# Substitutions at the interface of a nanobody and a bacterial UPF0102 protein

The target is the bacterial UPF0102 protein SAMN02745221_01812. Its site combines a helical face, bearing aromatic and charged side chains, with a neighbouring strand whose backbone is available for hydrogen bonding. All structures and binding outcomes described here are computed predictions, and none has been measured.

Target sequence: MKRELGRWGEKIASDYLMQKGYKILARNYYTRYGEIDIICQRDGILVLVEVKTRQNLHYGEPEEAVTTRKISHIRKAAAVYLNQTDVFYKEIRFDVISILLEEKRYEIKHIENAFY

Starting nanobody (VHH) sequence: EVQLLESGGGLVQPGGSLRLSCAASGFTFSSYNMSWVRQAPGKGPEWVSGIASGSDETYYARSVKGRFTISRDNSKNTLYLQMNSLRAEDTAVYYCARVPFDGSSNYVVIGDLYRGQGTLVTVSS

A model of the two together, with the target as the first chain:
């Protein structure tokens, strides 16, 4: 459930980012340090996105923050990507997109510069 | 006006199969991700499956993966759910849902999950 629901959420997040003018460079970019859910770019800013998806069938479950360990792994995976790509960028940014699927709607929260 | 009409539900024995259909109108069907959601008696809604607008990516809840197949025919504005190896726990009202996407700033984006009246699937011996 979480893996396929999470991948469904990543598809939703990818479409959101494209409508906001981002160019999607990679989805589910795997490295030995972990996975980057979405890598995208807009206005010379390279953005690495962590996507969190849940449905409200389990009310009361707290939204989990991105842990310090996860942040460290994402930074290392970013370095791998940067060594393997020729993409020009002026800046790097780490974002979180949180998707909650509710009974009659869903909510998307896009948190720019979610961590450094 | 967005309209979604589900059909194909009914009474079926465990191990049986059903094919649900969803006729869509009032929007550009081929531009939207679509999903199936079900609600069992006394329970909240459960996401079942999703399909990308281009028909090339499909996603399934763990409880139905390997048994259910989502598909779409963009030329007929129709979404489908093929349900095989049905179990009693699949008994629910099944809803076709459009996954709206409202581009806004970097804050909460509240999109409507449009769905029809549903079609009842009963799996009983």
């Amino acid at each position: 459930m979480k893996r396929e629901l999470g991948r469904w959420g990543e598809k939703i997040a990818s479409d959101y980012l494209m409508q906001k003018g981002y160019k999607i460079l990679a989805r589910n970019y795997y490295t030995r340090y972990g996975e980057i859910d979405i890598i995208c770019q807009r206005d010379g800013i390279l953005v690495l996105v962590e996507v969190k998806t849940r449905q409200n069938l389990h009310y009361g479950e707290p939204e989990e923050a991105v842990t310090t360990r996860k942040i460290s792994h994402i930074r290392k995976a970013a370095a791998v990507y940067l060594n393997q790509t020729d993409v020009f960028y002026k800046e790097i940014r780490f974002d979180v997109i949180s998707i909650l699927l509710e009974e009659k709607r869903y909510e998307i929260k896009h948190i720019e510069n979610a961590f450094y | 006006e967005v309209q979604l009409l589900e059909s194909g539900g009914g009474l079926v024995q465990p191990g049986g199969s059903l094919r649900l259909s969803c006729a869509a109108s009032g929007f550009t069907f081929s531009s939207y991700n679509m999903s199936w959601v079900r609600q069992a008696p006394g329970k909240g809604p459960e996401w079942v499956s999703g399909i990308a607008s281009g028909s090339d990516e499909t996603y399934y809840a763990r409880s139905v993966k390997g048994r259910f197949t989502i598909s779409r025919d963009n030329s007929k504005n129709t979404l489908y759910l093929q349900m095989n190896s049905l179990r009693a726990e699949d008994t629910a009202v099944y809803y076709c849902a459009r996954v709206p996407f409202d581009g806004s700033s970097n804050y909460v984006v509240i999109g409507d999950l449009y769905r029809g009246q549903g079609t009842l699937v009963t799996v009983s011996s």

Residues are numbered sequentially along each chain, without an antibody numbering scheme. In the starting model, binder Asn33, Trp47, Tyr59 and Val99 surround target Trp8, while the binder's CDR3 loop pairs with the backbone of target Lys104, Tyr106 and Ile108. Each candidate is built on and compared with the working design, the best sequence up to that point.

## 1. Gly50→Phe

Binder Gly50, in CDR2, only grazes target Trp8. If the binder takes on Gly50→Phe, its engagement with the target will likely be severely impaired, and the substitution is dropped. The candidate has no reliable bound model, possibly because there is too little room beside the tryptophan for another ring.

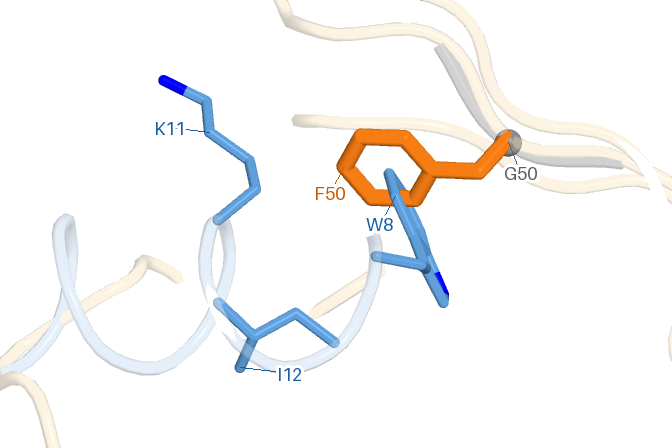
Gly50→Phe is overlaid on the earlier design's pose, with the old residue in gray, the new side chain in orange and target Trp8, Lys11 and Ile12 in blue. Throughout, dashed lines are the polar contacts of just the one model drawn; the text goes by what most predictions agree on, which may be fewer bonds.

## 2. Val109→Thr

Binder Val109, in CDR3, shares a backbone hydrogen bond with target Ile108. In a word, the prediction for Val109→Thr is neutral, and valine stays. Thr109 rests against target Arg105 and no longer shows the backbone bond, so one contact may offset the other.

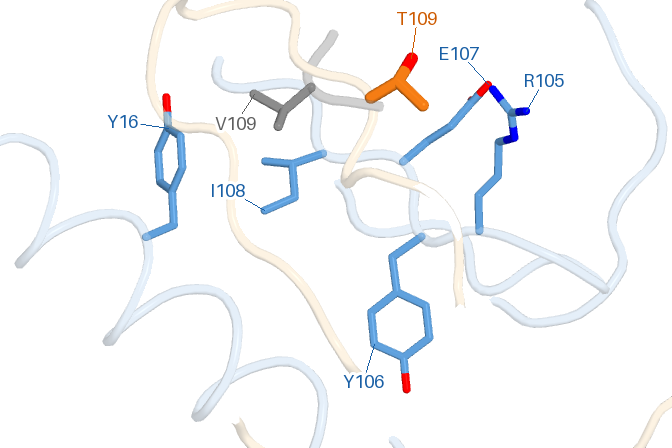
Val109→Thr is shown with target Tyr16, Arg105, Tyr106 and Ile108.

## 3. Asn33→Tyr and Val99→Phe

Binder Asn33, in CDR1, lies against target Trp8 and hydrogen-bonds to Asp15. Binder Val99, in CDR3, touches target Trp8, Ile12 and Tyr106. Together, the substitutions are predicted to reduce affinity, and the pair is set aside. The candidate cannot be placed with confidence. Losing the small polar partner of target Asp15 may matter, but this comparison cannot separate the two changes.

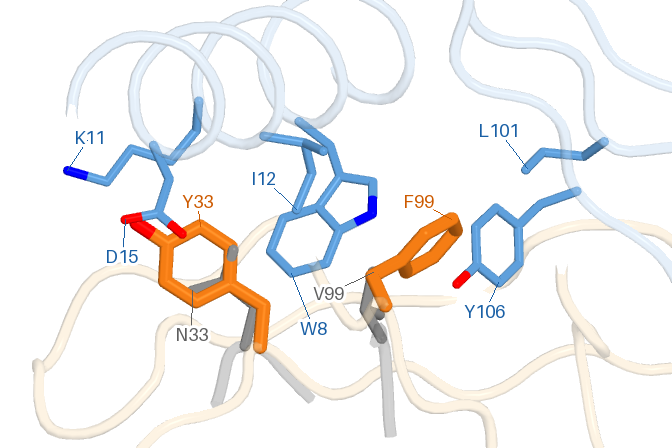
Val99→Phe and Asn33→Tyr appear with target Trp8, Ile12, Asp15 and Tyr106.

## 4. Gly103→Asn

Binder Gly103, in CDR3, sits just within reach of target Gln19 and Lys20. With Gly103→Asn, engagement will likely be preserved, and the working design is unchanged. Asn103 forms a backbone-mediated hydrogen bond with target Lys20. The bond may add little because water competes for polar groups at the rim of an interface.

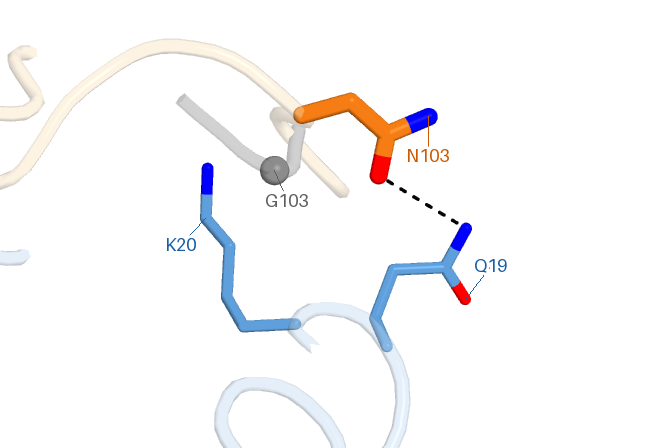
Gly103→Asn is shown beside target Gln19 and Lys20.

## 5. Gly50→Ala

This substitution adds a methyl group to binder Gly50, which has only marginal contact with target Trp8. The predicted result is worse, so glycine is retained. No dependable complex emerges. The penalty is smaller than with phenylalanine, consistent with a tight space in which crowding grows with side-chain size.

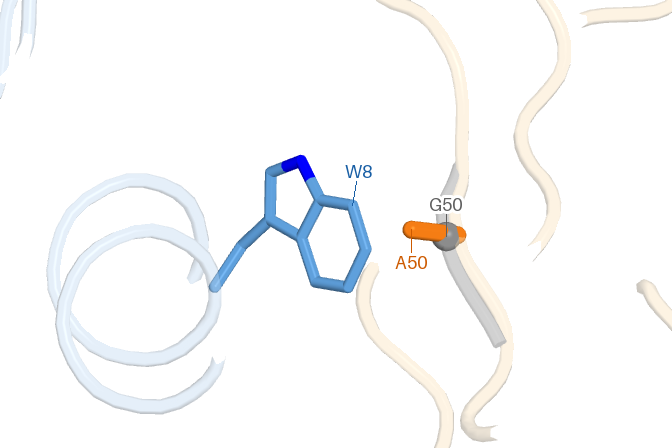
Gly50→Ala is shown next to target Trp8.

## 6. Tyr59→Gln

Binder Tyr59, in CDR2, lies across target Arg7, Trp8 and Lys11. Tyr59→Gln is computed to be a strongly affinity-reducing change and is discarded. Its binding arrangement is uncertain. Glutamine can still form hydrogen bonds, but it probably cannot replace the broad, flat surface that a ring presents to the helix.

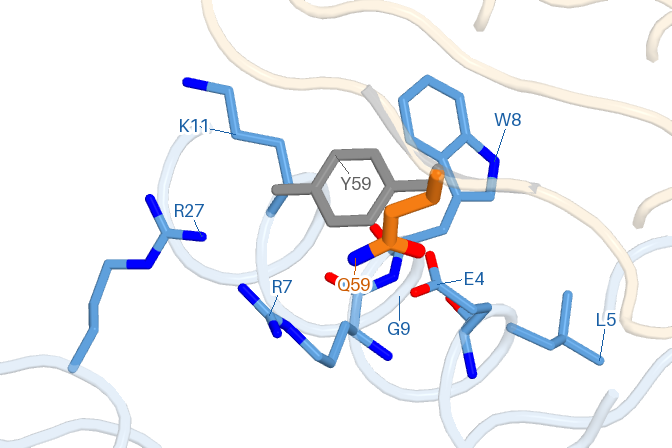
Tyr59→Gln is overlaid on the earlier design's pose near target Glu4, Arg7, Trp8 and Lys11.

## 7. Tyr107→Asp

Binder Tyr107, in CDR3, brushes target Ile108, Lys109 and His110. If the binder takes on Tyr107→Asp, its engagement will likely be enhanced, and this candidate becomes the working design. Asp107 makes the same faint contacts, while binder framework residue Pro45 gains a backbone hydrogen bond with target Asn56. The local contacts do not explain the gain, although a negative charge might suit the basic residues in this region.

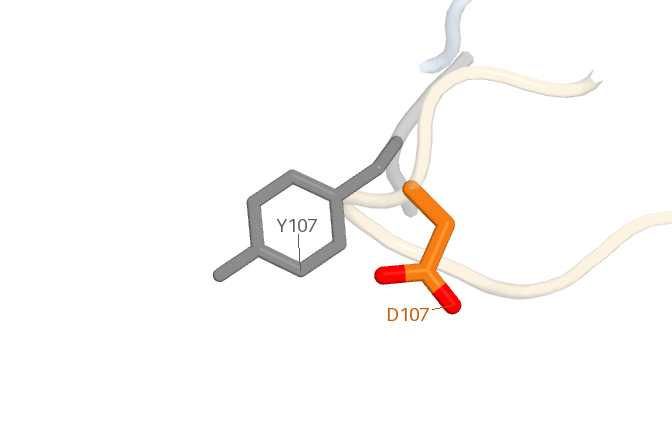
Tyr107→Asp is shown with no target residue close enough to be drawn.

## 8. Asn33→Asp and Gly50→Phe

Binder Asn33 contacts target Trp8 and hydrogen-bonds to Asp15, and binder Gly50 lies at the edge of the same tryptophan. The prediction for this pair is far worse, and neither substitution is kept. No convincing bound structure results. Gly50→Phe is already damaging alone, so any added repulsion between binder Asp33 and target Asp15 remains conjecture.

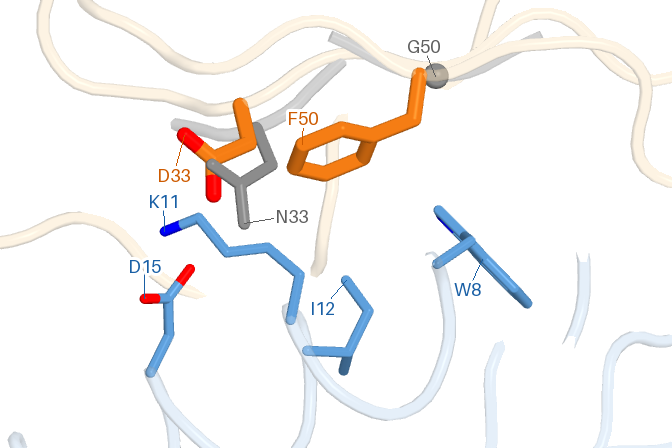
Asn33→Asp and Gly50→Phe appear with target Trp8, Lys11, Ile12 and Asp15.

## 9. Val99→Phe and Ile110→Val

In CDR3, binder Val99 meets target Trp8, Ile12 and Tyr106, while binder Ile110 lies against target Arg105 and Glu107. The double substitution is predicted to enhance affinity, and both changes enter the working design.

Phe99 keeps valine's partners and also reaches target Leu101, whereas Val110 retains only target Glu107. Binder Asn33 now touches target Ile12, and binder Tyr114 touches target Lys104. Against this, binder Val109 loses its packing with target Ile108, and binder Asp107 approaches the like-charged target Glu112.

Fuller occupation of the hydrophobic patch between helix and strand is a plausible cause, though neither substitution is isolated. Because Phe99 is accommodated here, suspicion in candidate 3 shifts toward Asn33→Tyr.

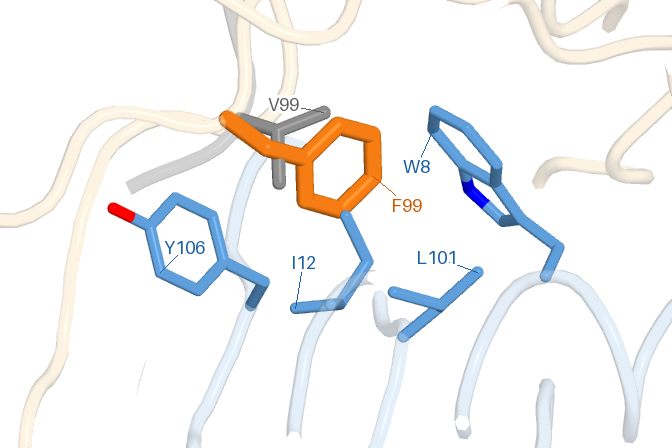
Val99→Phe is shown among target Trp8, Ile12, Leu101 and Tyr106.

## 10. Val109→Tyr

Binder Val109 now touches target Tyr16 and pairs with the backbone of Ile108. The computed effect of Val109→Tyr is neutral, so valine remains. Tyr109 keeps the backbone bond and leans on target Tyr106 instead of Tyr16, and binder Arg62 is no longer close to the like-charged target Arg3. Trading one aromatic neighbour for another may bring little net benefit.

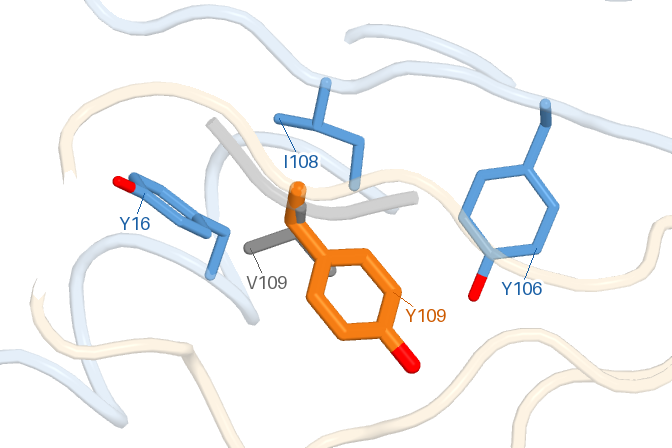
Val109→Tyr is shown with target Tyr16, Tyr106 and Ile108.

## 11. Asp107→Tyr, Val109→Arg and Gly111→Met

Binder Asp107, Val109 and Gly111 pair with the backbones of target His110, Ile108 and Tyr106, respectively. Asp107 also lies near target Glu112, and Val109 touches target Tyr16. With all three substitutions, engagement will likely be greatly impaired, and none is adopted.

Tyr107 loses the backbone bond, while Arg109 and Met111 keep theirs and Met111 adds contact with target Tyr106. Binder Leu113 exchanges target Leu101 for Tyr106, and binder Tyr114 loses target Lys104. The loop may fit the strand less well, but no single change can be blamed.

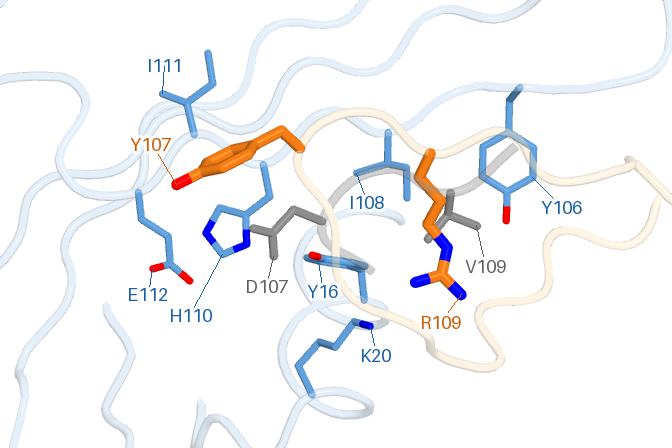
Val109→Arg and Asp107→Tyr appear with target Tyr16, Tyr106, Ile108, His110 and Glu112.

## 12. Phe99→Ser and Asp102→Gln

Binder Phe99 sits among target Trp8, Ile12, Leu101 and Tyr106, whereas Asp102, also in the binder's CDR3, has no persistent target contact. The modelled outcome is far worse, and the working design stands. The complex is not confidently defined. Putting a small polar group in the hydrophobic patch is the likelier cause, although Asp102→Gln could also disturb the loop.

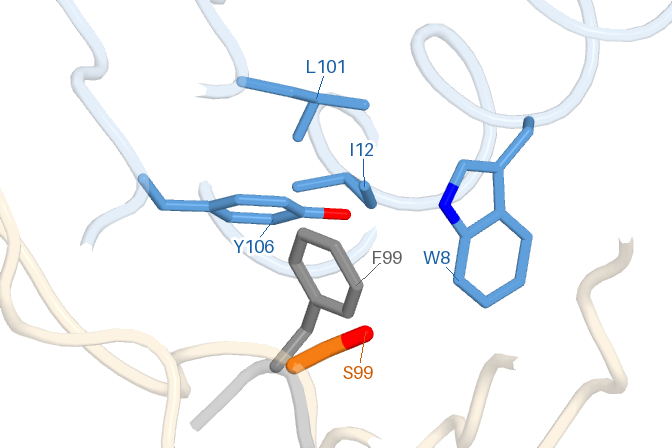
Phe99→Ser is shown with target Trp8, Ile12, Leu101 and Tyr106.

## 13. Asp107→Tyr

Binder Asp107 pairs with the backbone of target His110, and its carboxylate lies near that of target Glu112. Restoring tyrosine alone is predicted to reduce affinity sharply, so aspartate stays. Tyr107 keeps the backbone bond and both touches and hydrogen-bonds to target Glu112. These apparently favorable contacts do not explain the loss, but the result agrees with the preference for aspartate in candidate 7.

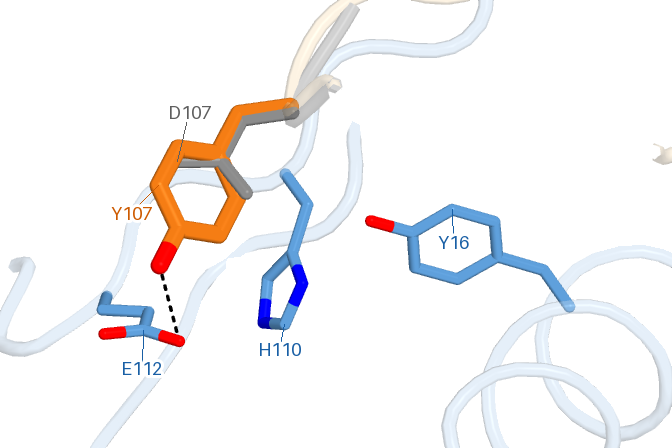
Asp107→Tyr is shown beside target Tyr16, His110 and Glu112.

## 14. Tyr59→Val

In the working design, binder Tyr59 rests on target Arg7 and Trp8. If the binder takes on Tyr59→Val, engagement will likely be much weaker, and the substitution is rejected. No trustworthy placement is obtained. Since polar glutamine and nonpolar valine both fare badly, the position probably depends on the reach and shape of tyrosine.

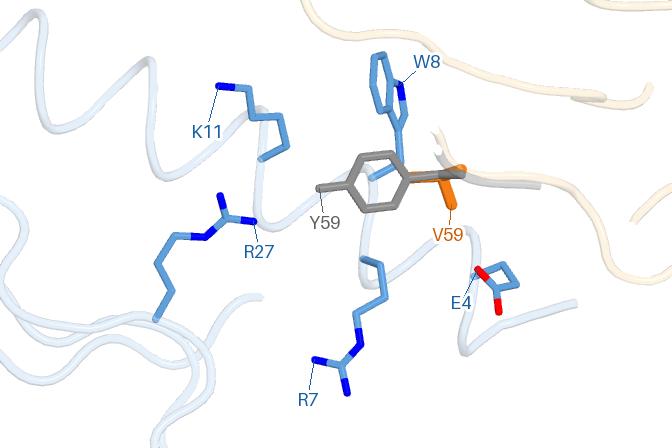
Tyr59→Val is shown with target Glu4, Arg7, Trp8, Lys11 and Arg27.

## 15. Gly50→Trp, Phe101→His and Asp107→Met

Binder Gly50 skims target Trp8. In CDR3, Phe101 lies against target Tyr16 and Gln19, and Asp107 bonds to the backbone of target His110, near Glu112. In short, the prediction is much worse, and all three substitutions are dropped. New contacts cannot be assigned reliably. Added bulk at binder position 50 and loss of Asp107 are both plausible causes, leaving the effect of Phe101→His unknown.

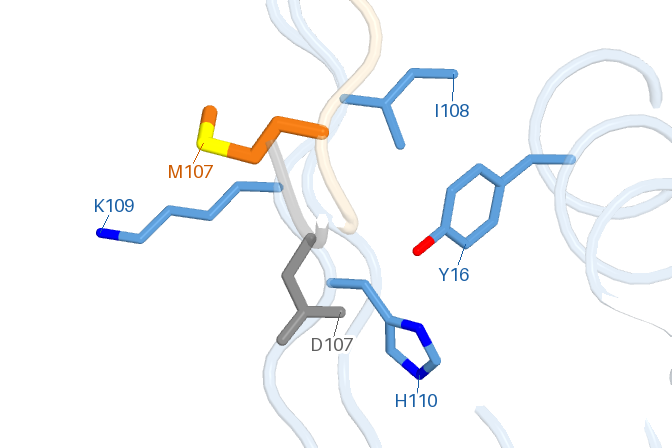
Asp107→Met is shown with target Tyr16, Ile108, Lys109 and His110.

## 16. Gly111→Met

Binder Gly111 forms a main-chain hydrogen bond with target Tyr106. Gly111→Met is modelled as an affinity-reducing change and is not carried forward. Met111 preserves the bond and adds packing against that tyrosine, but binder Val109 loses contact with target Tyr16. A long side chain here may shift the neighbouring part of CDR3.

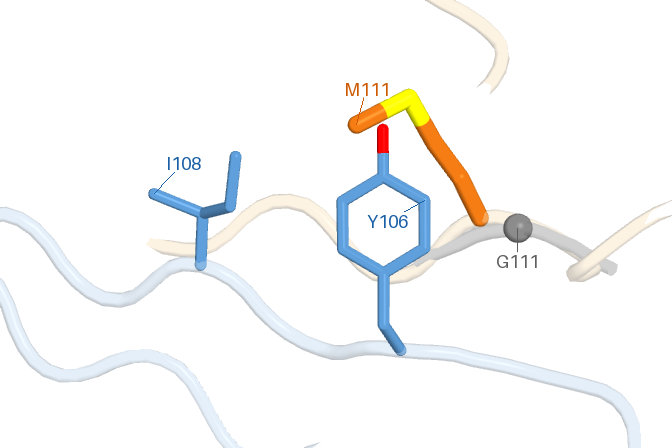
Gly111→Met is shown beside target Tyr106 and Ile108.

## 17. Val108→Tyr

Binder Val108, in CDR3, contacts target Glu107 and Lys109. With Val108→Tyr, engagement will likely be enhanced, and the substitution joins the working design.

Tyr108 retains both contacts and adds a hydrogen bond to target Glu107. Elsewhere, binder Asn106 gains a backbone hydrogen bond with target Tyr16, binder Val109 loses its contact with that residue, and binder Asp107 forms a salt bridge with target Lys20. Tyrosine probably suits this surface because its ring can lie along the aliphatic parts of charged side chains while its hydroxyl offers a polar partner.

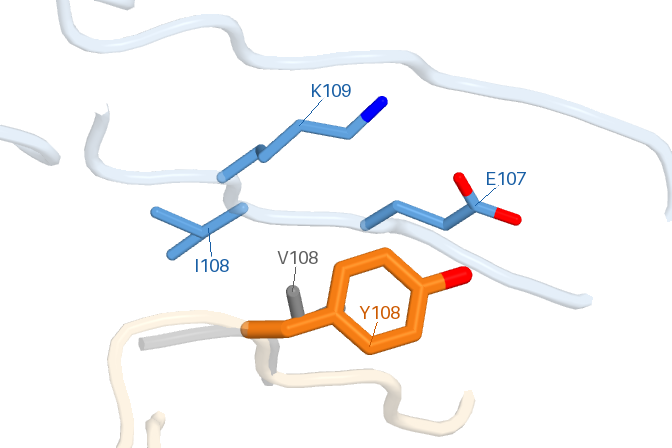
Val108→Tyr is shown with target Glu107, Ile108 and Lys109.

## 18. Pro100→Gly, Asn106→Asp and Val109→Tyr

Within the binder's CDR3, Pro100 rests on target Tyr106, Asn106 has a backbone hydrogen bond with target Tyr16, and Val109 pairs with target Ile108. In a word, the predicted result is better, and all three substitutions are kept.

Gly100 makes a backbone hydrogen bond with target Tyr106, and Asp106 maintains the bond with target Tyr16. Tyr109 keeps its backbone pairing while lying against target Tyr106 and Ile108, and binder Val110 gains contact with target Arg105. Val109→Tyr alone is neutral in candidate 10, so any benefit from it probably depends on context. Removing proline might let the loop settle around the new ring, but the individual contributions are unresolved.

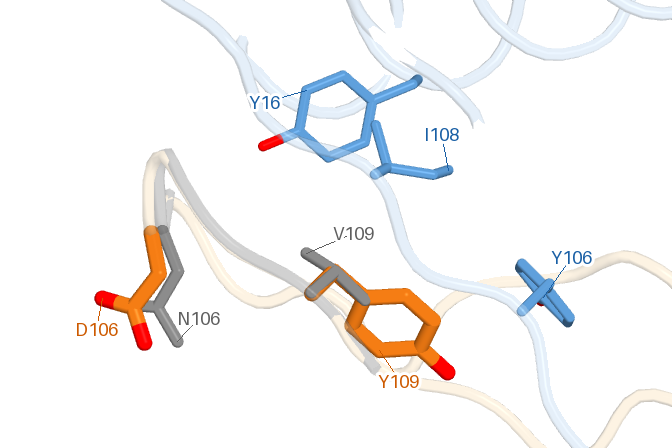
Val109→Tyr and Asn106→Asp appear with target Tyr16, Tyr106 and Ile108.

## Final design

Candidate 18 is the best design overall. It is predicted to be far better than the starting nanobody, and its interface is modelled with confidence. It carries Val99→Phe, Pro100→Gly, Asn106→Asp, Tyr107→Asp, Val108→Tyr, Val109→Tyr and Ile110→Val, all in CDR3.

Final sequence: EVQLLESGGGLVQPGGSLRLSCAASGFTFSSYNMSWVRQAPGKGPEWVSGIASGSDETYYARSVKGRFTISRDNSKNTLYLQMNSLRAEDTAVYYCARFGFDGSSDDYYVGDLYRGQGTLVTVSS

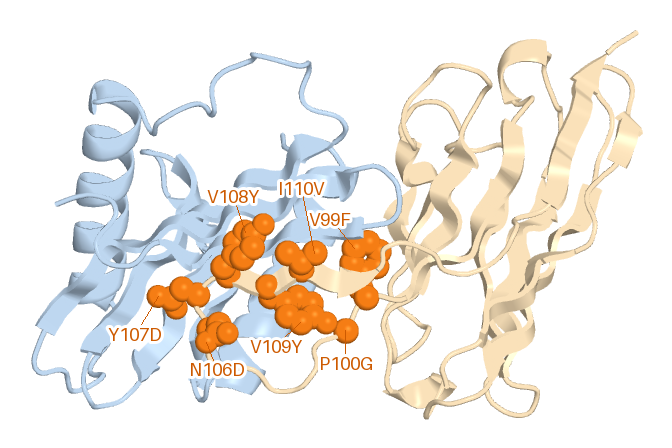
The whole final complex is shown with the target in pale blue, the binder in pale orange and the side chains that differ from the start as orange spheres.

## What the target wants from a binder

On the helical face, the predictions favor aromatic packing around target Trp8, supplied by binder Trp47, Tyr59 and Phe99, with Phe99 spanning helix and strand. They favor glycine at binder position 50. Binder Asn33 provides a polar partner for target Asp15, and binder Phe101 covers target Tyr16 and Gln19, although neither position is varied alone.

Along the strand, the favored design pairs the backbones of binder residues 107, 109, 111 and 113 with target His110, Ile108, Tyr106 and Lys104. The predictions prefer aspartate at binder position 107, near target Lys20, and tyrosine at 108, across target Glu107 and Lys109. Binder position 109 is more permissive, accepting valine, threonine or tyrosine.

The predictions argue against adding a side chain at binder position 50, replacing Tyr59 with a smaller nonaromatic residue, restoring tyrosine at 107 or placing methionine at 111. Serine at 99 and tyrosine or aspartate at 33 also appear best avoided, though that evidence comes only from combined substitutions.